Mutations in a minibinder against an archaeal nucleotidyltransferase domain-containing protein

The starting design was a helical minibinder of 82 residues that lay with its second and third helices against the target, a nucleotidyltransferase domain-containing protein from Archaea. All structures and binding changes described here are computational predictions, not experimental observations.

Target sequence: MASGYTCCFFHGANFFYRLQCRFFLVVALGDVDVVSECLRSIDGVEFAIWFGSSCRGRMHKFSDLDVGVYVSRDLSVRELMDKIPFLERLVDLKILNNAPPLFRLRVLREGKILFAKDESVLKRFIYETLVEALEYKETYERILKRFSERVLHGV

Starting design: DELLRILEEAIRYAKEEGQSQSAIQRLQLVKRRYQQGESPRGVARAFRKVVRNFFEGVPHLKEIGDAMYRMVRRHERLARQN

Here is the predicted structure of the unmutated complex.
Amino acid sequence: MASGYTCCFFHGANFFYRLQCRFFLVVALGDVDVVSECLRSIDGVEFAIWFGSSCRGRMHKFSDLDVGVYVSRDLSVRELMDKIPFLERLVDLKILNNAPPLFRLRVLREGKILFAKDESVLKRFIYETLVEALEYKETYERILKRFSERVLHGV
Amino acid sequence: DELLRILEEAIRYAKEEGQSQSAIQRLQLVKRRYQQGESPRGVARAFRKVVRNFFEGVPHLKEIGDAMYRMVRRHERLARQN
Repeated sequence: MASGYTCCFFHGANFFYRLQCRFFLVVALGDVDVVSECLRSIDGVEFAIWFGSSCRGRMHKFSDLDVGVYVSRDLSVRELMDKIPFLERLVDLKILNNAPPLFRLRVLREGKILFAKDESVLKRFIYETLVEALEYKETYERILKRFSERVLHGV
Repeated sequence: DELLRILEEAIRYAKEEGQSQSAIQRLQLVKRRYQQGESPRGVARAFRKVVRNFFEGVPHLKEIGDAMYRMVRRHERLARQN
């Protein structure tokens, strides 16, 4: 009932498109719950974050589920994916532990926490990500400044 | 249809290499999405995701995925020039 009204924010003339978008979102939420519960049951998976376009509400027929996990054991993406049941929606799993700092920051900014077995582990990950991203940004900005100065002198 | 042939060859290769049914099912899912109208670019991205998640130790499938993505990007550039 209220869901139909919410869909009208996109376009009044596109009633069927709004219904289709809502259908894919509802189906995706069920799939997210399946993946979340499976990952939560795996010893050594400390938290999981749903991110990407599906999480931001831009669902379509072929939207993937992008899920980042943080692990406390030596677990591979393949081992984790082998425990997730087959879904008609493609799941793309990423281990966040050593992902690039700017990617980790994007996941935290744009994502939704599915679960965290220990909040202090998640808080430490957030803190470390912010510190590393700042150091990376400062280095990157220094490199760009030198590159821009070379372009100006070469003109 | 070049993309469909590539997808079918990748599935055949994975089966011949003794890859698990679970991993092969994901390649078959990518093929089904193509047959259901997913764009060539979307299919190429999905294929590379499956390779990364299920076939990291299979360099030939990685090479196929990279070649597929380059082929799709080339066709997109040529279409824009016309």

The binder's second helix ran along the target loop bearing Phe86, Glu88 and Leu90 and reached a neighbouring loop at Phe62 and Asp64. Its third helix crossed the target's strand residues Asp66 and Asp92 and met the target helix bearing Arg78 and Met81. Each round mutated the template, meaning the best design so far, and was compared with it.

Round 1 made Ala46→Met in the third helix, where alanine only grazed target Leu90. For binding, the mutation was predicted to be harmful. Methionine rested against Leu90, but binder Gln36 and Glu38 lost target Phe62, suggesting that the added bulk displaced this edge of the interface.

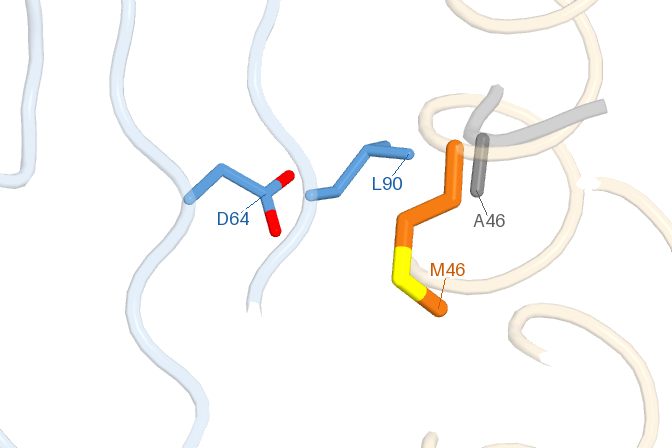
Ala46→Met beside target Asp64 and Leu90, with the old side chain gray, the new one orange and target residues blue. Each close-up shows one of several predicted models, with close polar atoms joined by dashes; the text counts only contacts that most of the models share.

Round 2 made Arg32→Gly in the second helix, where arginine formed a salt bridge with target Glu88. Predicted affinity stood below the template's. Glycine made no lasting contact, and its flexibility may have weakened the helix on top of the lost charge pair.

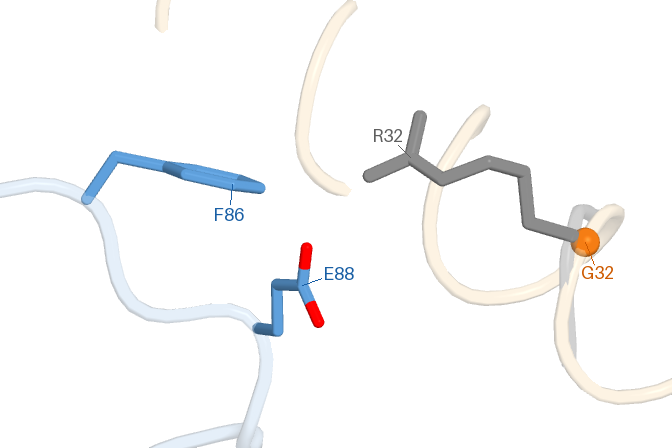
Arg32→Gly beside target Phe86 and Glu88.

Round 3 combined Arg26→Met and Arg33→Asn in the second helix. Arg26 had hydrogen-bonded to the backbone of target Ile84 and leaned on Phe86. Arg33 had lain against target Phe62, hydrogen-bonded to its backbone and paired with Asp64. The variant's modelled bond with the target was far weaker than the template's, and it could not be placed reliably. Losing long, charged hydrogen-bond donors was a plausible cause, though neither mutation could be singled out.

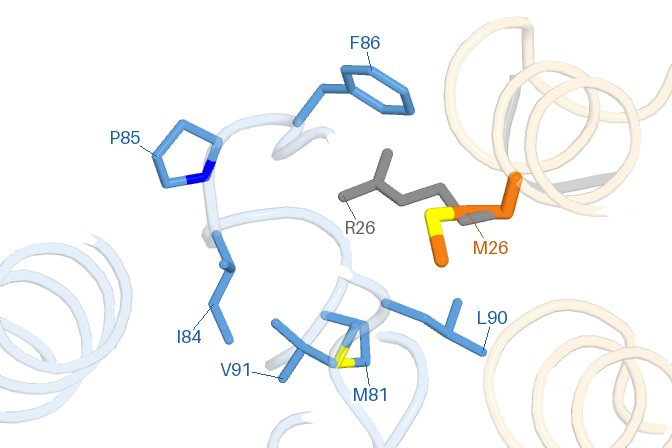
Arg26→Met, laid onto the earlier design's pose, with target Met81, Ile84, Pro85, Phe86, Leu90 and Val91.

Round 4 paired Ala23→Lys in the second helix with Phe54→Tyr in the third. Ala23 had brushed target Arg78, while Phe54 touched target Met81 and hydrogen-bonded through its own backbone to Arg78. Against the template, the pair lowered predicted affinity. Tyrosine kept Met81, but lysine put a positive charge near Arg78, which lost its hydrogen bonds to binder residues 20 and 54. Repulsion may have contributed.

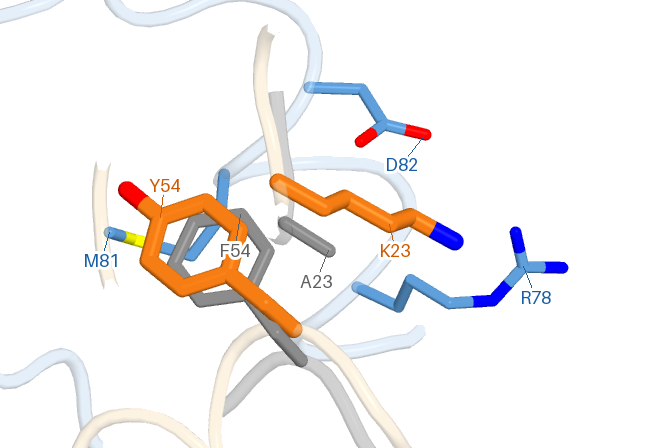
Phe54→Tyr and Ala23→Lys near target Arg78, Met81 and Asp82.

Round 5 combined Phe54→Tyr with Glu38→Met, at a loop position that touched target Phe62. The binder was now expected to bind less readily. Methionine kept that contact, and tyrosine kept phenylalanine's contacts while adding a hydrogen bond to the backbone of target Met81. Binder Arg33 replaced Lys49 against target Leu90. These contacts did not clearly explain the decline, and tyrosine was never tested alone.

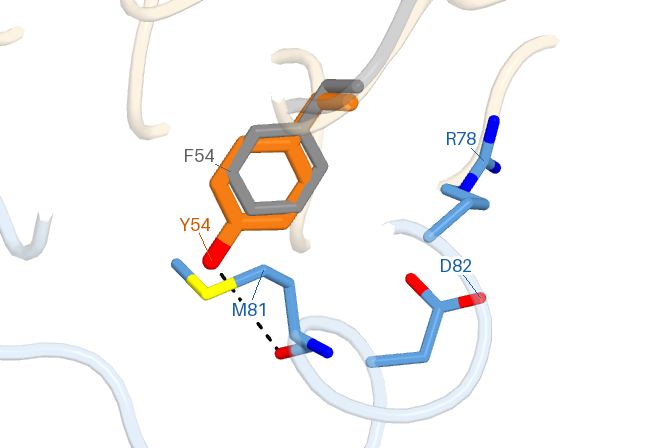
Phe54→Tyr near target Arg78, Met81 and Asp82.

Round 6 made Ser22→Arg and Leu29→Ala in the second helix. Ser22 had just reached target Asp82, and Leu29 nestled among target Phe86, Glu88 and Leu90. The pair was predicted to harm binding. Arginine met Asp82 and hydrogen-bonded to the backbone of target Ile84, but alanine lost Leu90 and only skimmed Phe86 and Glu88. The lost hydrophobic packing may have outweighed the gains.

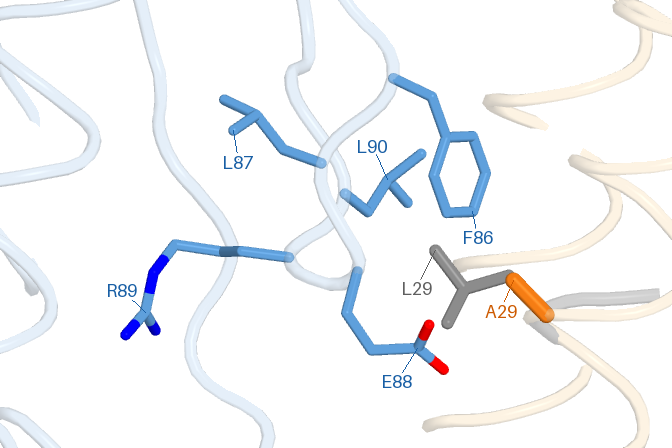
Leu29→Ala beside the target loop from Phe86 to Leu90.

Round 7 joined Arg33→Lys, at the target's Phe62 and Asp64, with Asn53→Val in the third helix. Asn53 had touched target Val77 and Met81 and hydrogen-bonded to Asp92 and the backbone of Leu93. Computed affinity stood far below the template's, with no dependable binding position. Lysine preserves charge but lacks arginine's flat, bond-rich tip, and a valine side chain cannot hydrogen-bond, so either could have mattered.

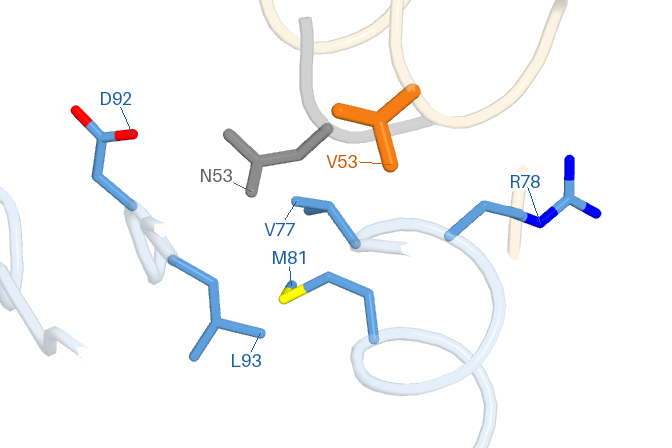
Asn53→Val among target Val77, Arg78, Met81, Asp92 and Leu93.

Round 8 made Arg33→Tyr alone, again changing the partner of target Phe62 and Asp64. The predicted bond was weaker than the template's. Tyrosine touched target Phe62 and Leu90 and hydrogen-bonded to the Leu90 backbone, while binder Lys49 lost Leu90. The ring apparently could not make up for arginine's salt bridge to Asp64 and hydrogen bond to Phe62.

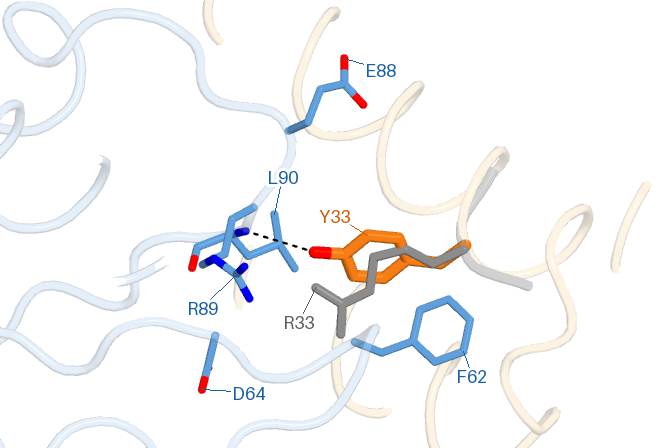
Arg33→Tyr with target Phe62, Asp64, Glu88, Arg89 and Leu90.

Round 9 made Arg33→Ile and Gln36→Thr, both at second-helix positions touching target Phe62. Relative to the template, they sharply lowered predicted affinity, and the complex had no trustworthy arrangement. These shorter, branched side chains may have fallen short of the target loop, and isoleucine offered Asp64 no charge.

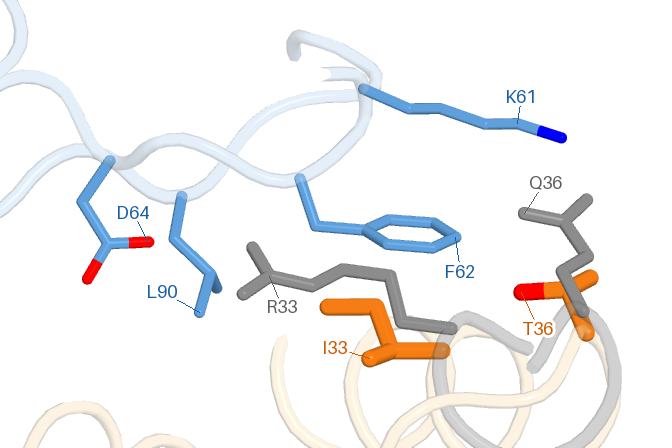
Arg33→Ile and Gln36→Thr with target Lys61, Phe62, Asp64 and Leu90.

Round 10 paired Leu4→Glu, in the first helix and clear of the target, with Asn53→Tyr, between the target's Met81 helix and Asp92 strand. The binder was now predicted to bind less readily. Glu4 made no contact and tyrosine kept asparagine's partners, but binder Arg52 lost its salt bridge to target Asp92, and binder Ser20 and Phe54 lost their hydrogen bonds to target Arg78. The ring may have crowded its neighbours, or Glu4 may have disturbed the fold.

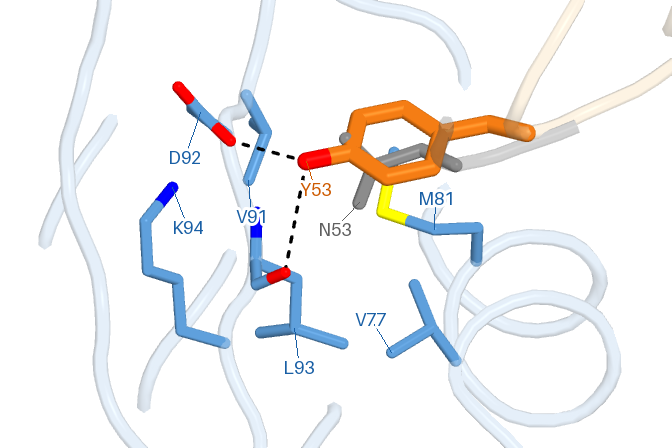
Asn53→Tyr with target Val77, Met81 and Val91 through Lys94.

Round 11 combined Arg32→Asn and Arg33→Tyr, replacing the salt-bridge partners of target Glu88 and Asp64. The pair was computed to be very harmful to binding. Tyrosine sat as in round 8, asparagine made no lasting contact, and binder Asn53 lost its hydrogen bond to target Leu93. The steeper decline than with tyrosine alone again suggested that the bridge to Glu88 mattered.

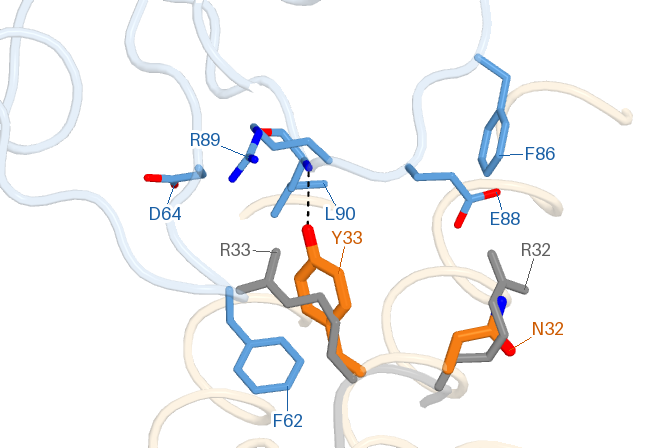
Arg33→Tyr and Arg32→Asn with target Phe62, Asp64, Phe86, Glu88, Arg89 and Leu90.

Round 12 made Leu29→Arg, at the contact with target Phe86, Glu88 and Leu90, together with Arg33→Met, opposite target Phe62 and Asp64. Predicted affinity stood well below the template's, and placement was uncertain. Putting charge on a largely hydrophobic patch while removing it beside an aspartate probably suited neither site.

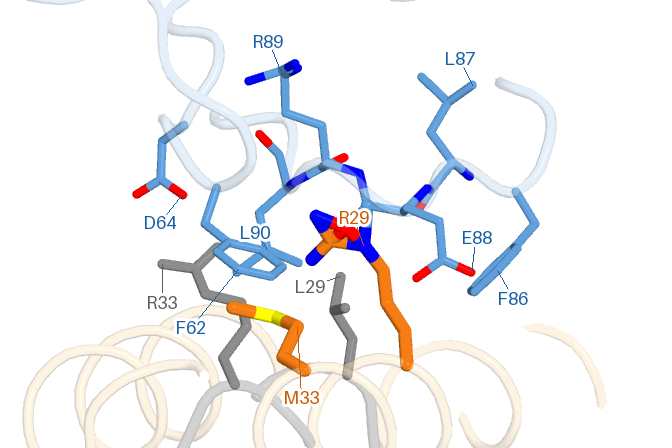
Leu29→Arg and Arg33→Met with target Phe62, Asp64 and Phe86 through Leu90.

Round 13 made Ser22→Ala, at the fringe of target Asp82, and Glu38→His, against target Phe62. The modelled bond was much weaker than the template's. Alanine made no lasting contact. Histidine still touched Phe62, but binder Arg33 left that residue for target Leu90, and binder Ser20 lost target Arg78. Glu38 may have helped orient Arg33, which also shifted in round 5, although it was never mutated alone.

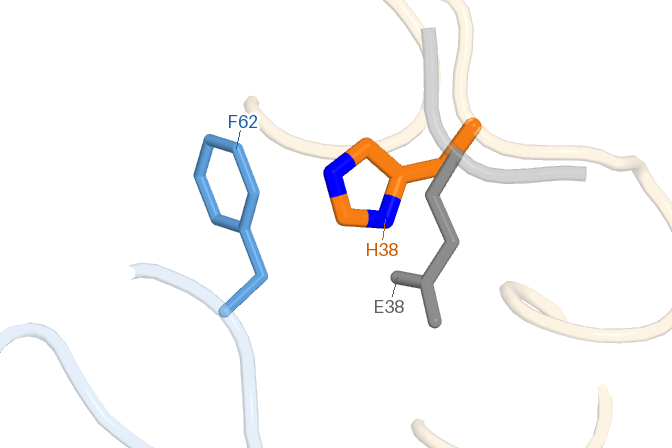
Glu38→His beside target Phe62.

Round 14 combined Arg26→Ile, at target Ile84 and Phe86, with Lys49→Glu in the third helix. Lys49 had formed salt bridges with target Asp64 and Asp66 and lain along Leu90 and Asp92. With the template as baseline, the pair greatly lowered predicted affinity, leaving no credible docked structure. Glutamate was probably repelled by the aspartates, and isoleucine could not supply arginine's hydrogen bond.

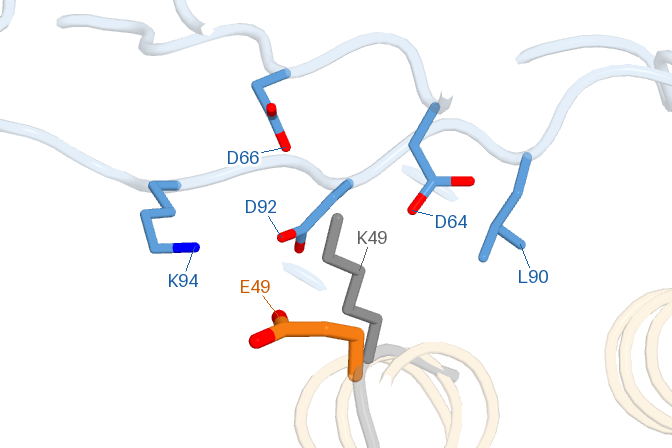
Lys49→Glu, laid onto the earlier design's pose, with target Asp64, Asp66, Leu90, Asp92 and Lys94.

Round 15 made Ala23→Glu, close to target Arg78, and Gln25→Phe, where the second helix touched target Phe86. The binder was now expected to bind far less readily, and its position was unresolved. An opposite charge and an aromatic partner both looked complementary, so simple pairing rules did not account for this.

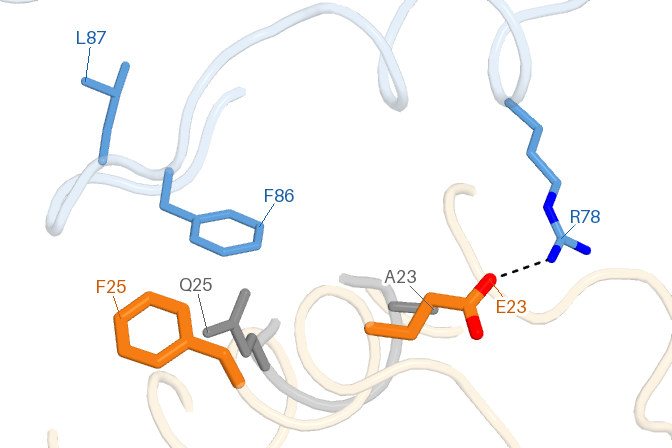
Gln25→Phe and Ala23→Glu with target Arg78, Phe86 and Leu87.

Round 16 made Glu17→Lys in the first helix, where glutamate had no persistent target contact. For binding, the mutation was predicted to be beneficial, and the variant became the template. Lysine made no contact either, so the contacts offered no explanation. A more positive binder may have suited the acidic groups on this face of the target.

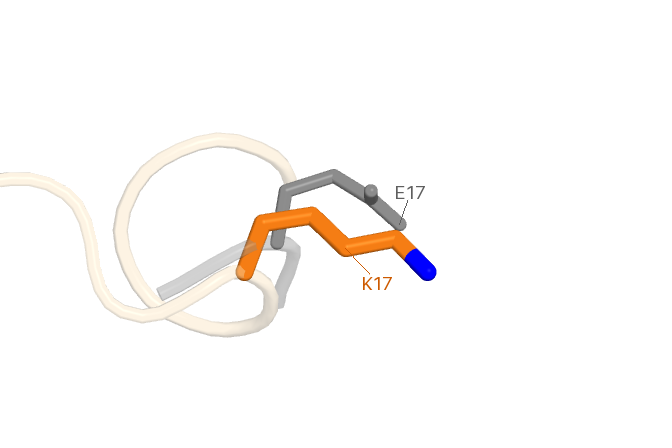
Glu17→Lys, with no target residue close enough to be drawn.

Round 17 made Lys49→His on the new template, changing the residue that faced target Asp64, Asp66, Leu90 and Asp92. Predicted affinity stood far below the template's. Histidine touched Asp92 and hydrogen-bonded to the backbone of target Val91, but lysine's salt bridges vanished, as did binder Arg52's bridge to Asp92. Consistent with round 14, this acidic cluster seemed to need a long, positive side chain.

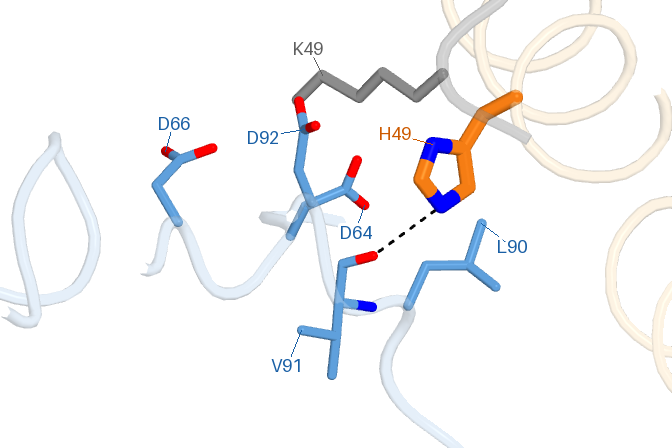
Lys49→His with target Asp64, Asp66, Leu90, Val91 and Asp92.

Round 18 made Gln25→Thr, where glutamine lay against target Phe86. The computed bond was weaker than the template's. Threonine still touched Phe86, but binder Leu29 lost that ring and binder Arg26 lost its hydrogen bond to target Ile84. A branched side chain, less suited to a helix, may have shifted its neighbours.

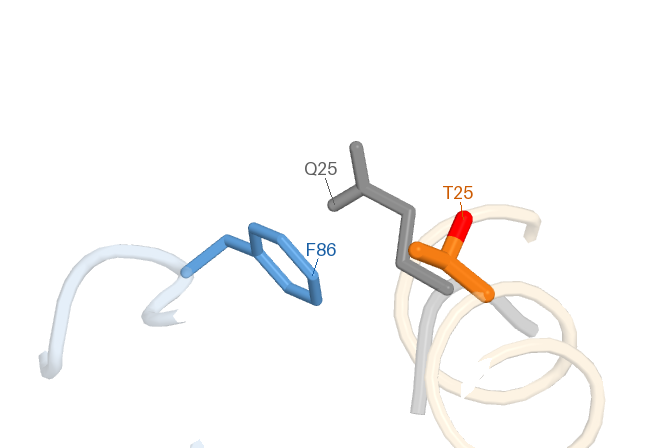
Gln25→Thr beside target Phe86.

Round 19 paired Ala23→Leu, where alanine had brushed target Arg78, with His75→Phe, in the fourth helix and off the interface. Against the template, the pair greatly raised predicted affinity and was carried forward. Neither new residue held a target contact. However, binder Gln19 gained a hydrogen bond to target Arg78, Ser20 switched from Arg78 to target Asp82, and Ser22 bonded to the backbone of target Met81, while binder Lys49 lost target Asp66. The hydrophobic residues may have altered the binder's own packing and reseated its loop, but neither could be credited alone.

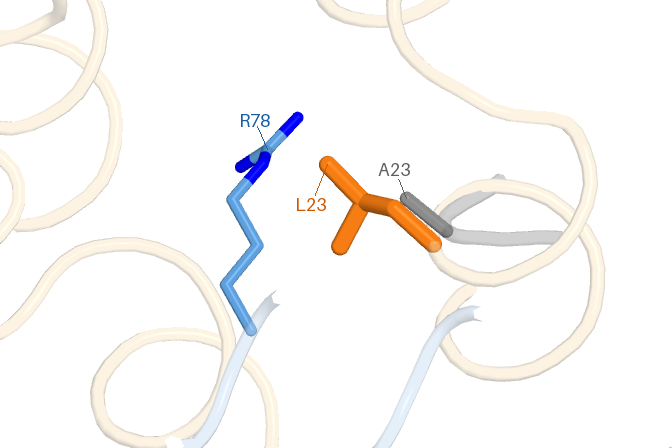
Ala23→Leu near target Arg78.

The best design overall carried Glu17→Lys, Ala23→Leu and His75→Phe. It was predicted to bind far better than the start, with a confidently modelled interface in which binder Val58 and Leu61 also met target Arg78.

Final design: DELLRILEEAIRYAKEKGQSQSLIQRLQLVKRRYQQGESPRGVARAFRKVVRNFFEGVPHLKEIGDAMYRMVRRFERLARQN

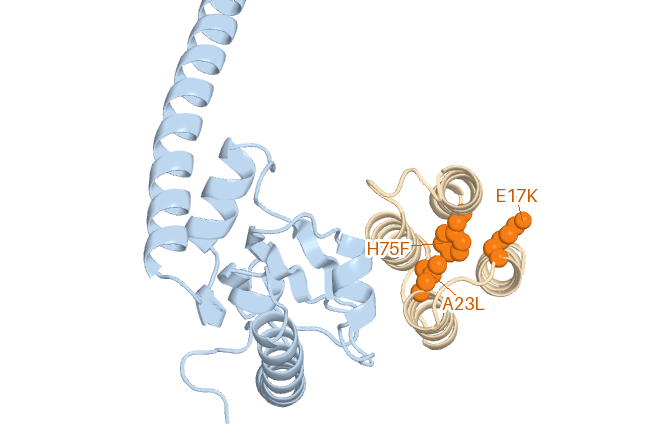
The whole final complex, with the target pale blue, the binder pale orange and side chains that differ from the start as orange spheres.

The predictions favored long, positive side chains opposite this target's acidic groups: binder Arg32 at target Glu88, and binder Arg33 and Lys49 at target Asp64. Each of these positions suffered when mutated alone. On evidence from paired mutations, they also favored binder Leu29 on the target's Phe86 and Leu90 patch, Arg26 bonding to that loop's backbone, the compact, polar Asn53 at target Asp92 and Leu93, and Phe54 against target Met81. Binder Gln25 was preferred at target Phe86, and Gln36 and Glu38 were best left beside target Phe62. In the best design, polar residues at binder positions 19, 20 and 22 hydrogen-bonded to the target helix from Arg78 to Asp82.

The predictions argued against removing those positive charges, adding bulk at binder position 46 or, less certainly, placing charge at position 23. A new local contact often came with losses elsewhere. What they rewarded was keeping the main contacting side chains and changing residues outside that set, with lysine at binder position 17 and hydrophobic residues at 23 and 75 together.